Side-chain swaps in a minibinder for a PapC-like domain

The target was a PapC-like C-terminal domain-containing protein from the Pseudomonas syringae group.

Target sequence: MVRFKAIVGRRVQFELVRADGSKVPLGASVEDEQGRALAVVDPGSQALVLSEQDVGSLRVRWSDQSCQAAFSLPPRDPARAYERIRVTCQ

Starting minibinder: GEEEEDEDVAPKLFIFVLEDGKIKKIPKRLKISLKKAIKKLKKLANGDIDIYDEDGYPIDEDDVLNKNYNVLIETKLKDGRTLFAYTSDDENQ

Predicted structure:
């Protein structure tokens, strides 16, 4: 039996924190820099994203508001299945 | 008589996210015990489930059931999609 996984990027659980320390609302859309939808924010202000870049920016949108969060991932560790990264969304 | 089988772990909030290239509007959520979550995911799985700790390192199911860990569980579904289930500490909605 031959099984292939598509390896498109790195799995990252982003914890999003606004500049004033408050959470991003449940249901906010997380987008890449081109406006491509990547994930939806959960009740814990987190989003699981498959990131194709190690350094970049997320745009997070809800209602008529938005914020941006720059990120830089640590070096790849093949023993880890995902990264957990806290980023400020301002 | 009934056995005492659920003394291990209190229910946790689980968030379910499907990795299929499409964005779900709001992640599904369910408050259930870790034991029940694993049992449900095994029924959906095509073969394996993989369990990881908060740092992303794999952990054995027996270790998880004996301890109160926060986890992320990767389940390969029968249709080829991957379902992630992870615990959340946030009770506010």
């Amino acid at each position: 039996m031959v099984r292939f996984k598509a390896i498109v990027g790195r799995r990252v659980q982003f914890e999003l924190v606004r500049a004033d320390g408050s959470k991003v609302p449940l249901g906010a859309s997380v987008e890449d820099e081109q406006g491509r939808a990547l994930a939806v924010v959960d009740p814990g202000s987190q989003a699981l994203v498959l990131s194709e870049q190690d350094v970049g920016s997320l745009r997070v949108r809800w209602s008529d508001q938005s914020c941006q969060a720059a990120f830089s991932l640590p070096p790849r560790d093949p023993a880890r299945a995902y990264e957990r990264i806290r980023v400020t969304c301002q | 008589g009934e056995e005492e089988e659920d003394e291990d772990v209190a229910p946790k909030l689980f968030i379910f996210v499907l990795e299929d290239g499409k964005i779900k509007k709001i992640p599904k959520r369910l408050k259930i015990s870790l034991k029940k979550a694993i049992k449900k995911l095994k029924k959906l799985a095509n073969g394996d489930i993989d369990i990881y700790d908060e740092d992303g390192y794999p952990i054995d199911e027996d270790d998880v059931l004996n301890k109160n860990y926060n986890v992320l569980i990767e389940t390969k579904l029968k249709d080829g999609r991957t379902l992630f289930a992870y615990t959340s500490d946030d009770e506010n909605q």

Every structure and binding effect described here was predicted by computer, not measured.

The first candidate was Y86F, and its predicted affinity sank far below that of the starting design. On the binder's fifth strand, Y86 had rested against the target's Q13 and D42 and hydrogen-bonded to D42. With phenylalanine, the binder could not be placed reliably on the target. The swap removed only a hydroxyl, which suggested that the bond to the aspartate mattered greatly.

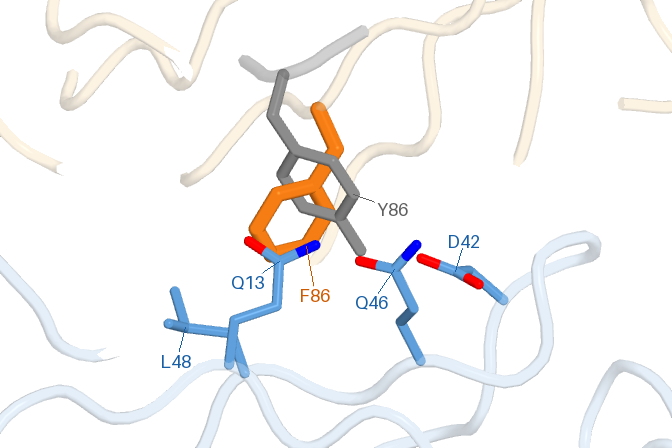
Y86F beside the target's Q13, D42, Q46 and L48, with the old side chain gray, the new one orange and target residues blue. Only one of the repeated predictions is pictured each time, with dashes for its possible hydrogen bonds; only those that persist from model to model count as bonds in the text.

With D55T/Y57W/Y86P, predicted binding weakened sharply. In a binder loop, D55 had made a backbone hydrogen bond to the target's R80, while Y57 had bonded to D77 and lain against A79 and R80. No trustworthy arrangement of the complex emerged. Proline at 86 again removed the hydroxyl and is poorly suited to a strand, but the blame could not be divided among the swaps.

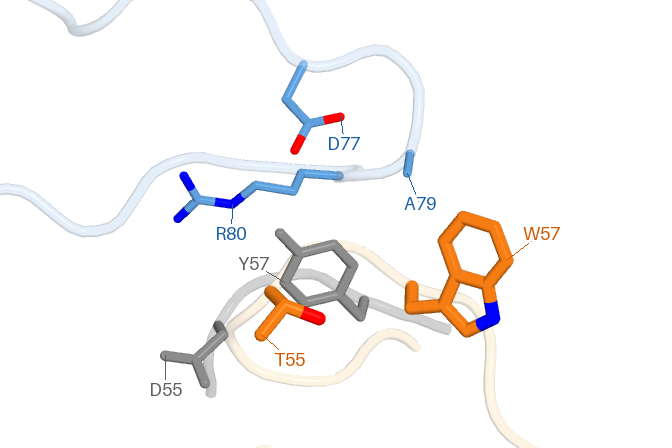
Y57W and D55T near the target's D77, A79 and R80, with the variant laid onto the earlier pose.

As a partner for the target, Y57V was modelled as inferior to the starting design. Valine only grazed the target's A79, giving up the tyrosine's bond to D77 and its contact with R80. The binder's Y52 picked up the target's Y82, apparently too little to compensate. A short side chain seemed unable to reach along this target loop.

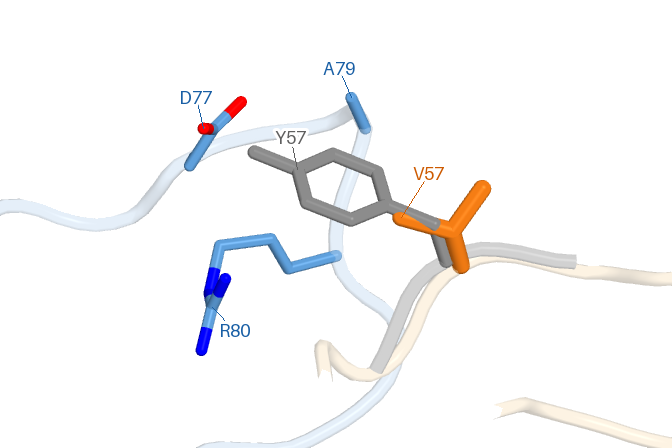
Y57V beside the target's D77, A79 and R80.

Taken on its own, K76I appeared to disfavor predicted binding. Neither side chain held a steady target contact from this spot on the binder's fourth strand. Elsewhere, the binder's F14 and Y52 gained contacts, but its I15 left the target's D42 and P43, and its L72 left L48. The effect was presumably indirect, through a change in how the binder sat.

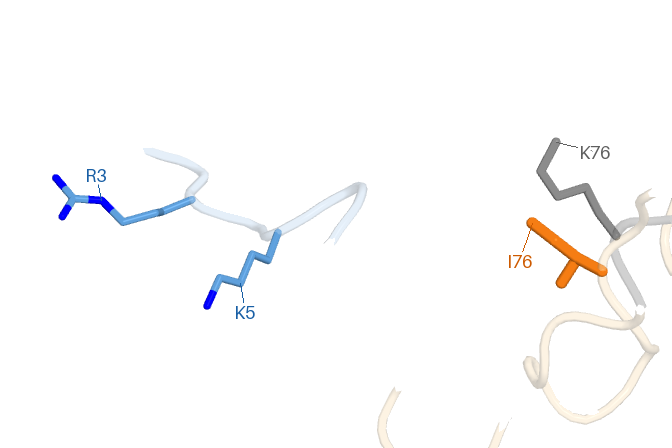
K76I with the target's R3 and K5.

Once the binder acquired R29E/P58I/D90N, the complex was expected to be much less stable. R29, on the binder's second strand, had leaned on the target's P43. Its loop residues P58 and D90 had only brushed the target, at A79 and around K23, P43 and G44 respectively. The variant had no dependable docked structure. Glutamate may have been unwelcome near the target's acidic D42, though no swap was tested separately.

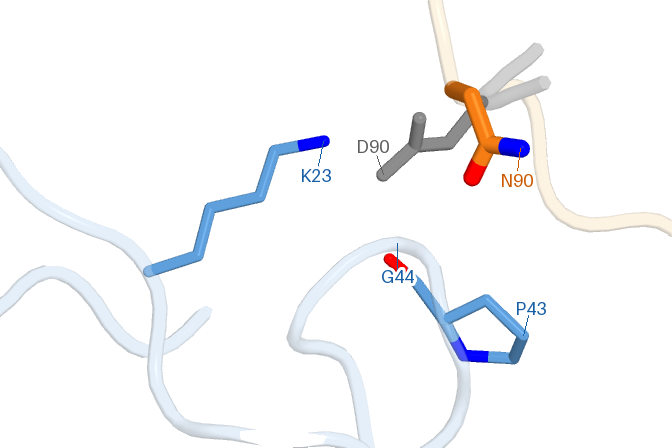
D90N near the target's K23, P43 and G44.

The I23V variant's predicted affinity rose above that of the starting design. On the binder's second strand, isoleucine had contacted the target's A37, whereas valine lay along A37, L38, A39 and V40. The binder's P27 also reached the target's L26, its Y86 reached L48, and its S88 bonded to D42. Trimming one carbon probably let the strand settle closer to this hydrophobic stretch. This candidate became the current lead.

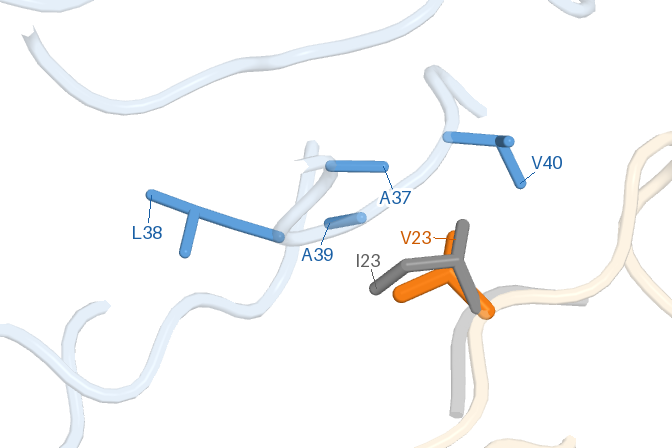
I23V alongside the target's A37, L38, A39 and V40.

With I15F/K24R/E54I, modelled binding fell far below the current lead. On the binder's first strand, F15 touched the target's P43 as well as D42. Arginine at 24 skimmed the target's V40 just as lysine had, and the backbone bond from loop position 54 moved from the target's R84 to Y82. The binder's P27, R29 and S88 lost their holds on the target's L26, P43 and Q46 respectively. The bulky ring may have displaced its neighbors, but that was not isolated.

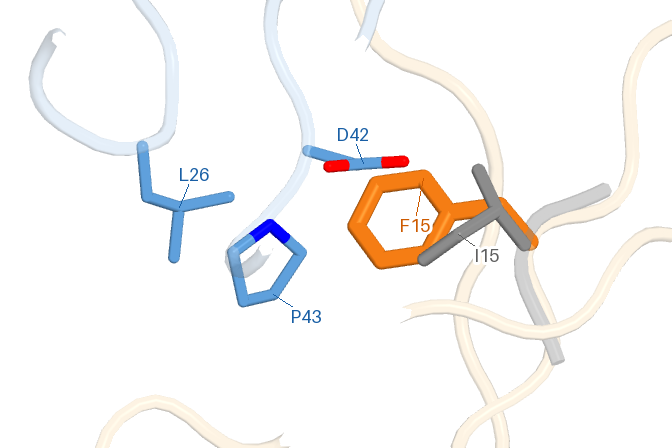
I15F beside the target's L26, D42 and P43.

For binding the target, I15V/K22P/E91S was predicted to be superior to the current lead. The binder's V15 stayed against the target's D42, and its loop position 22 made no steady contact before or after. S91 gave up the glutamate's salt bridge with the target's K23, and the binder's P27 and S88 let go of the target's L26 and Q46. These contacts did not explain the gain, although proline might have stiffened its loop. All three swaps were carried forward.

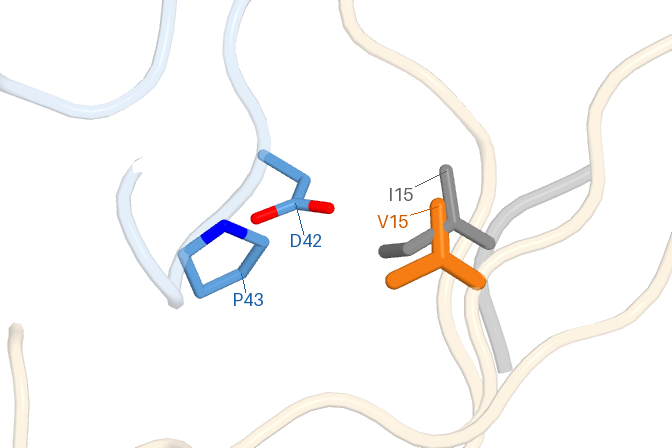
I15V next to the target's D42 and P43.

By itself, R29H appeared neutral for predicted binding. Histidine rested on the target's P43, as the binder's arginine had. A proline ring offers a nonpolar surface and no charge to pair with, so arginine's charge was probably dispensable. The current lead kept R29.

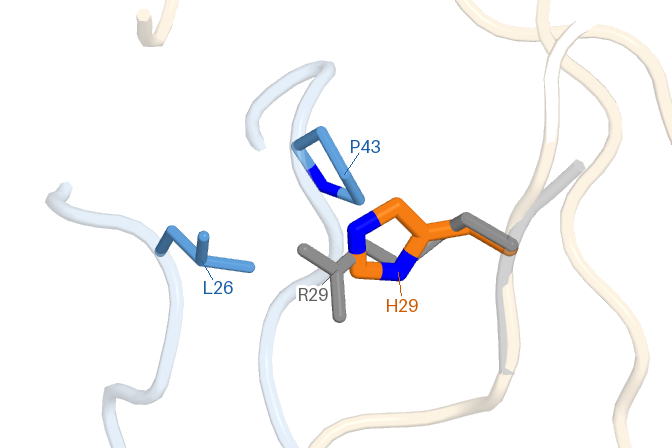
R29H near the target's L26 and P43.

With the binder carrying K24L/I26L/Y69R, the complex was expected to be less stable than with the current lead. On the binder's second strand, position 24 lost its faint touch on the target's V40, and position 26 traded contact with the target's L26 for a glancing one with V40. Loop position 69 had no steady contact either way. The strand seemed to have loosened, though which swap caused that was unclear.

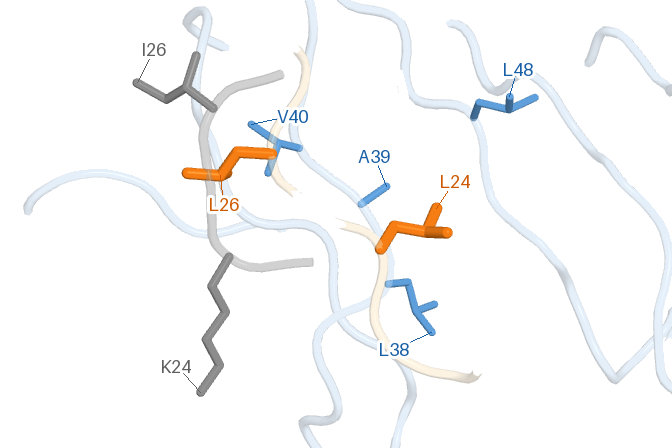
I26L and K24L near the target's L38, A39, V40 and L48, with the old binder laid onto the new pose.

The computed affinity of K25L/F84Y/Y86H dropped below that of the current lead. The binder's L25 lost a marginal contact with the target's V40, while Y84, on the fifth strand, still lay against the target's R11 and L48. H86 bonded to the target's Q13 instead of D42, and the binder's E74 lost its salt bridge with R11. Histidine may have been too short to stand in for tyrosine, in keeping with Y86F, though the other swaps could have contributed.

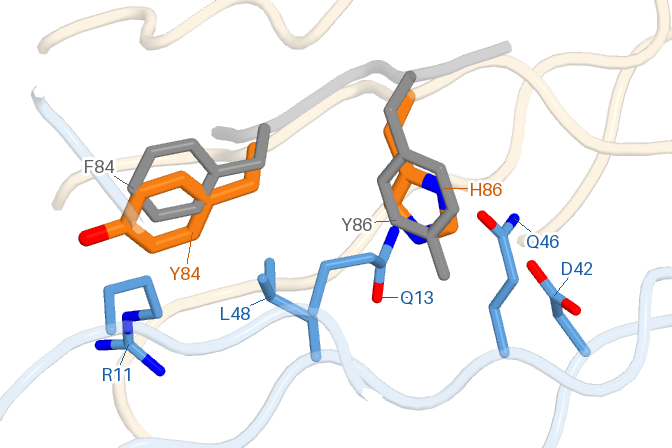
Y86H and F84Y among the target's R11, Q13, D42, Q46 and L48.

With K25F/E54K/S88D, predicted binding was much weaker. The binder's F25 only grazed the target's V40, and its K54 gained a backbone bond to Y82. In the binder's tail, S88 had bonded to the backbone of the target's G44, whereas aspartate merely brushed Q46. The binder's L13, V23 and L72 also lost the target's P43, L38 and L48 respectively. Replacing a hydrogen-bond donor with an acid near the target's D42 was one plausible cause.

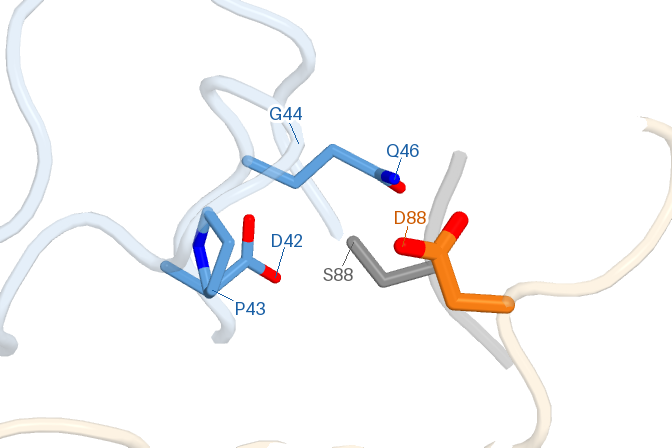
S88D near the target's D42, P43, G44 and Q46.

As a binder, L44E/L72P/N92D was modelled as far inferior to the current lead. Position 44, in the binder's helix, had no steady target contact, so a charge there could have acted through the fold. On the fourth strand, L72 had spanned the target's L48 and Y82, but proline kept only Y82. D92 lost the tail's light contacts around the target's P43. The binder's V17 reached L48, while its V23 left A37 and L38. A disrupted strand and lost hydrophobic cover were likely contributors.

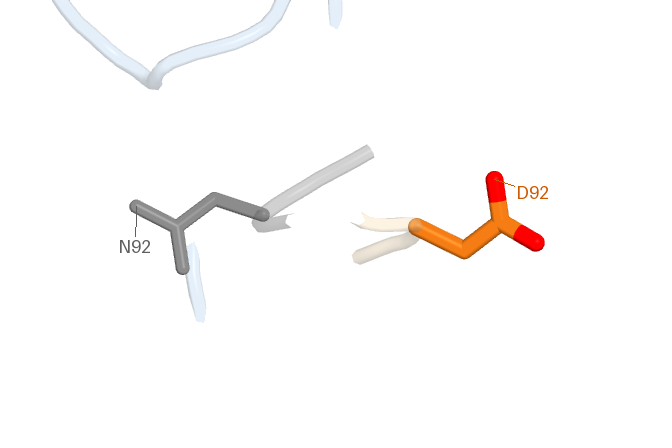
N92D, with the old binder laid onto the new pose and no target residue close enough to draw.

Taken alone, I26L appeared to leave predicted binding unchanged. Leucine at the binder's position 26 met the target's L26, just as isoleucine had, so either hydrophobic shape seemed to serve. This suggested that the earlier loss with K24L/I26L/Y69R came from the other swaps or their combination. The current lead kept I26.

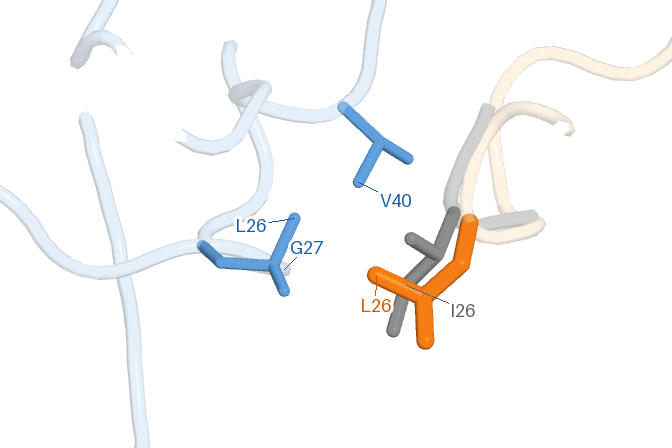
The binder's I26L beside the target's L26, G27 and V40.

When the binder acquired R29T, the complex was expected to be about as stable as before. Threonine maintained the contact with the target's P43, and the binder's P27 regained the target's L26. Like histidine, it suggested that a neutral side chain was enough here. The swap was not kept.

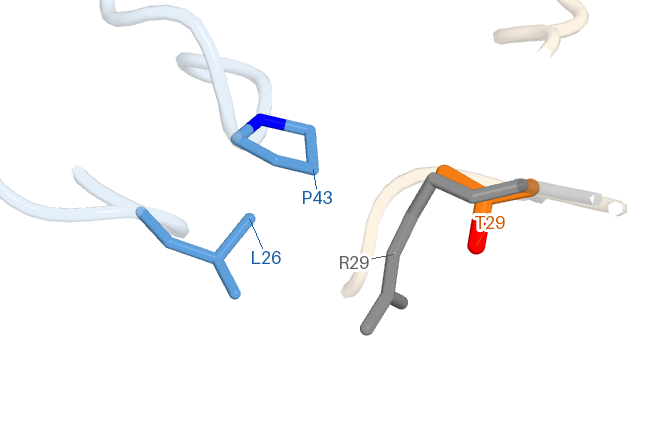
R29T near the target's L26 and P43.

The E19S/S88P/Q93F variant's predicted affinity sank far below the current lead. On the binder's first strand, E19 had formed a salt bridge with the target's R11, which serine could not replace. P88 lost the bond to the target's G44 backbone and only skimmed D42 and G44, while F93 lost a slight touch on P43. The binder's V23 also left the target's A37 and L38. Either lost polar anchor could have been costly.

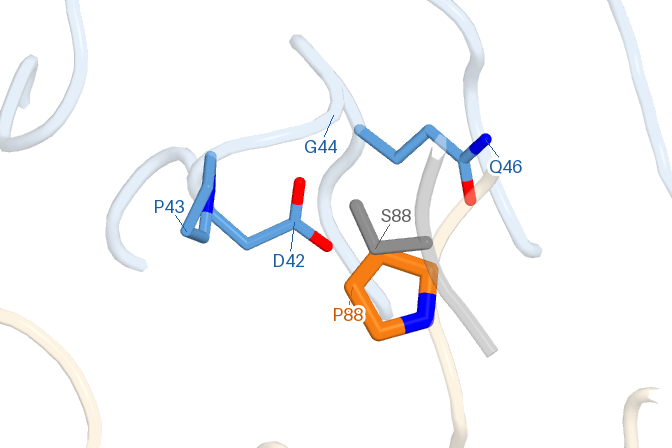
S88P near the target's D42, P43, G44 and Q46.

With K24L/P27I/D50H, predicted binding improved. The binder's K24 had hardly reached the target's V40, but L24 now made a backbone-to-backbone bond with L38 and nestled against L48, V49 and L50. I27 gave up the proline's contacts with the target's V40 and D42, and the binder's I26 moved onto D42. V23 left the target's A37 and L38, and H50, on the third strand, had no steady contact.

The second strand had apparently shifted, bringing leucine into a hydrophobic patch. K24L had found no such contacts in its earlier combination, so removing the proline may have allowed the move. All three swaps entered the current lead.

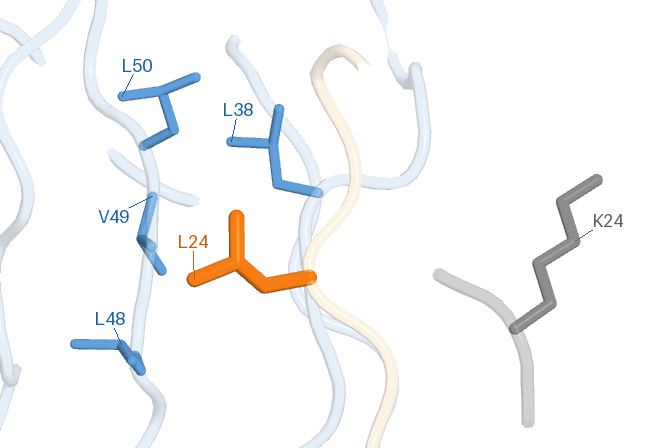
K24L with the target's L38, L48, V49 and L50, with the old binder laid onto the new pose.

In its predicted binding, V15I/P22K/L24K was far inferior to the current lead. The binder's I15 added contact with the target's P43, and its K22 formed a salt bridge with E52 but came close to the like-charged R36. K24 kept the target's L38 and L48, lost V49 and L50, and approached R11. Repulsion and lost hydrophobic contact seemed to outweigh the new salt bridge.

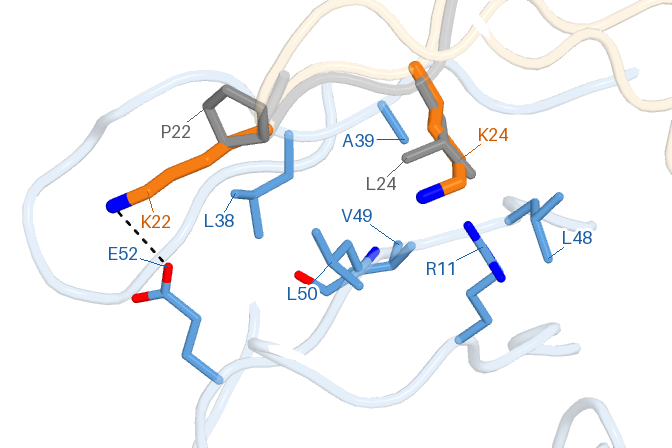
L24K and P22K among the target's R11, L38, A39, L48, V49, L50 and E52.

On its own, L24K appeared to disfavor predicted binding strongly. The binder's lysine again kept the backbone bond to the target's L38 and the contact with L48, but lost V49 and L50 and put a positive charge near R11. Because that backbone bond survived, the loss pointed to the side chain: in this arrangement the site seemed to need something hydrophobic. The current lead kept L24.

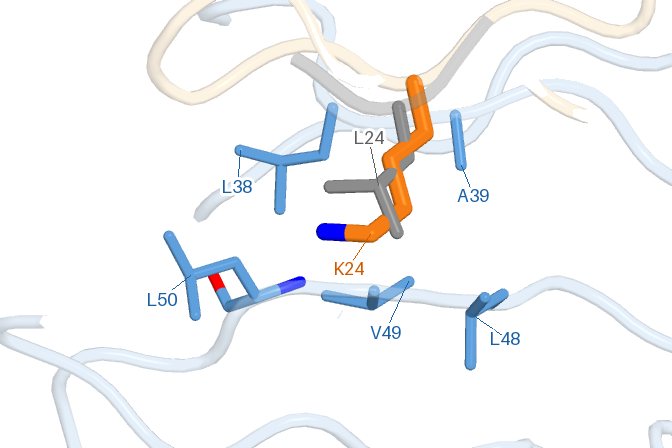
L24K beside the target's L38, A39, L48, V49 and L50.

The best design overall carried I15V/K22P/I23V/K24L/P27I/D50H/E91S. It was predicted to bind far better than the start, with a confidently modelled interface.

Final minibinder: GEEEEDEDVAPKLFVFVLEDGPVLKIIKRLKISLKKAIKKLKKLANGDIHIYDEDGYPIDEDDVLNKNYNVLIETKLKDGRTLFAYTSDDSNQ

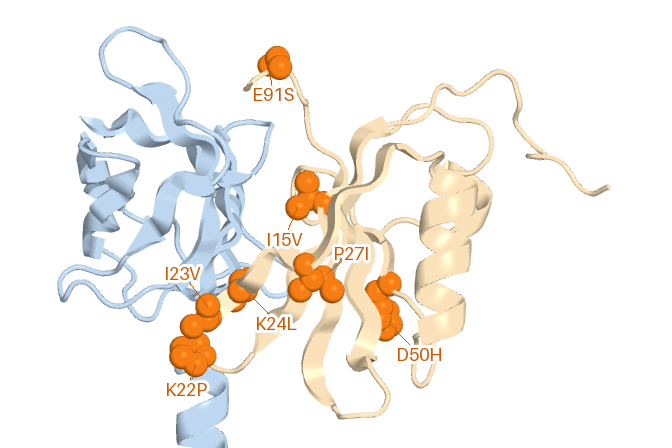
The final complex, with the target pale blue, the binder pale orange and side chains that differ from the start as orange spheres.

The predictions favored a binder that covered the target's hydrophobic strands and satisfied the charges beside them. On the binder, that meant leucine at 24 against the target's L48, V49 and L50, with L72 and F84 also covering L48. It meant tyrosine at 86 and serine at 88 bonding to the target's D42, and acidic E19 and E74 pairing with R11. The binder's loop from 53 to 56 held the target's R80, A81, Y82 and R84 through backbone bonds, with Y57 supplying a large ring against A79 and R80.

Compact valines at the binder's 15 and 23 accompanied predicted gains, while 26 accepted leucine and 29 accepted histidine or threonine. The predictions argued against removing the hydroxyl at 86, shrinking 57, putting isoleucine at 76, or placing a positive charge at 24 near the target's R11. Less certainly, since they came only in combinations, they also disfavored proline at 72 or 86, replacing the serine at 88, and losing the acid at 19.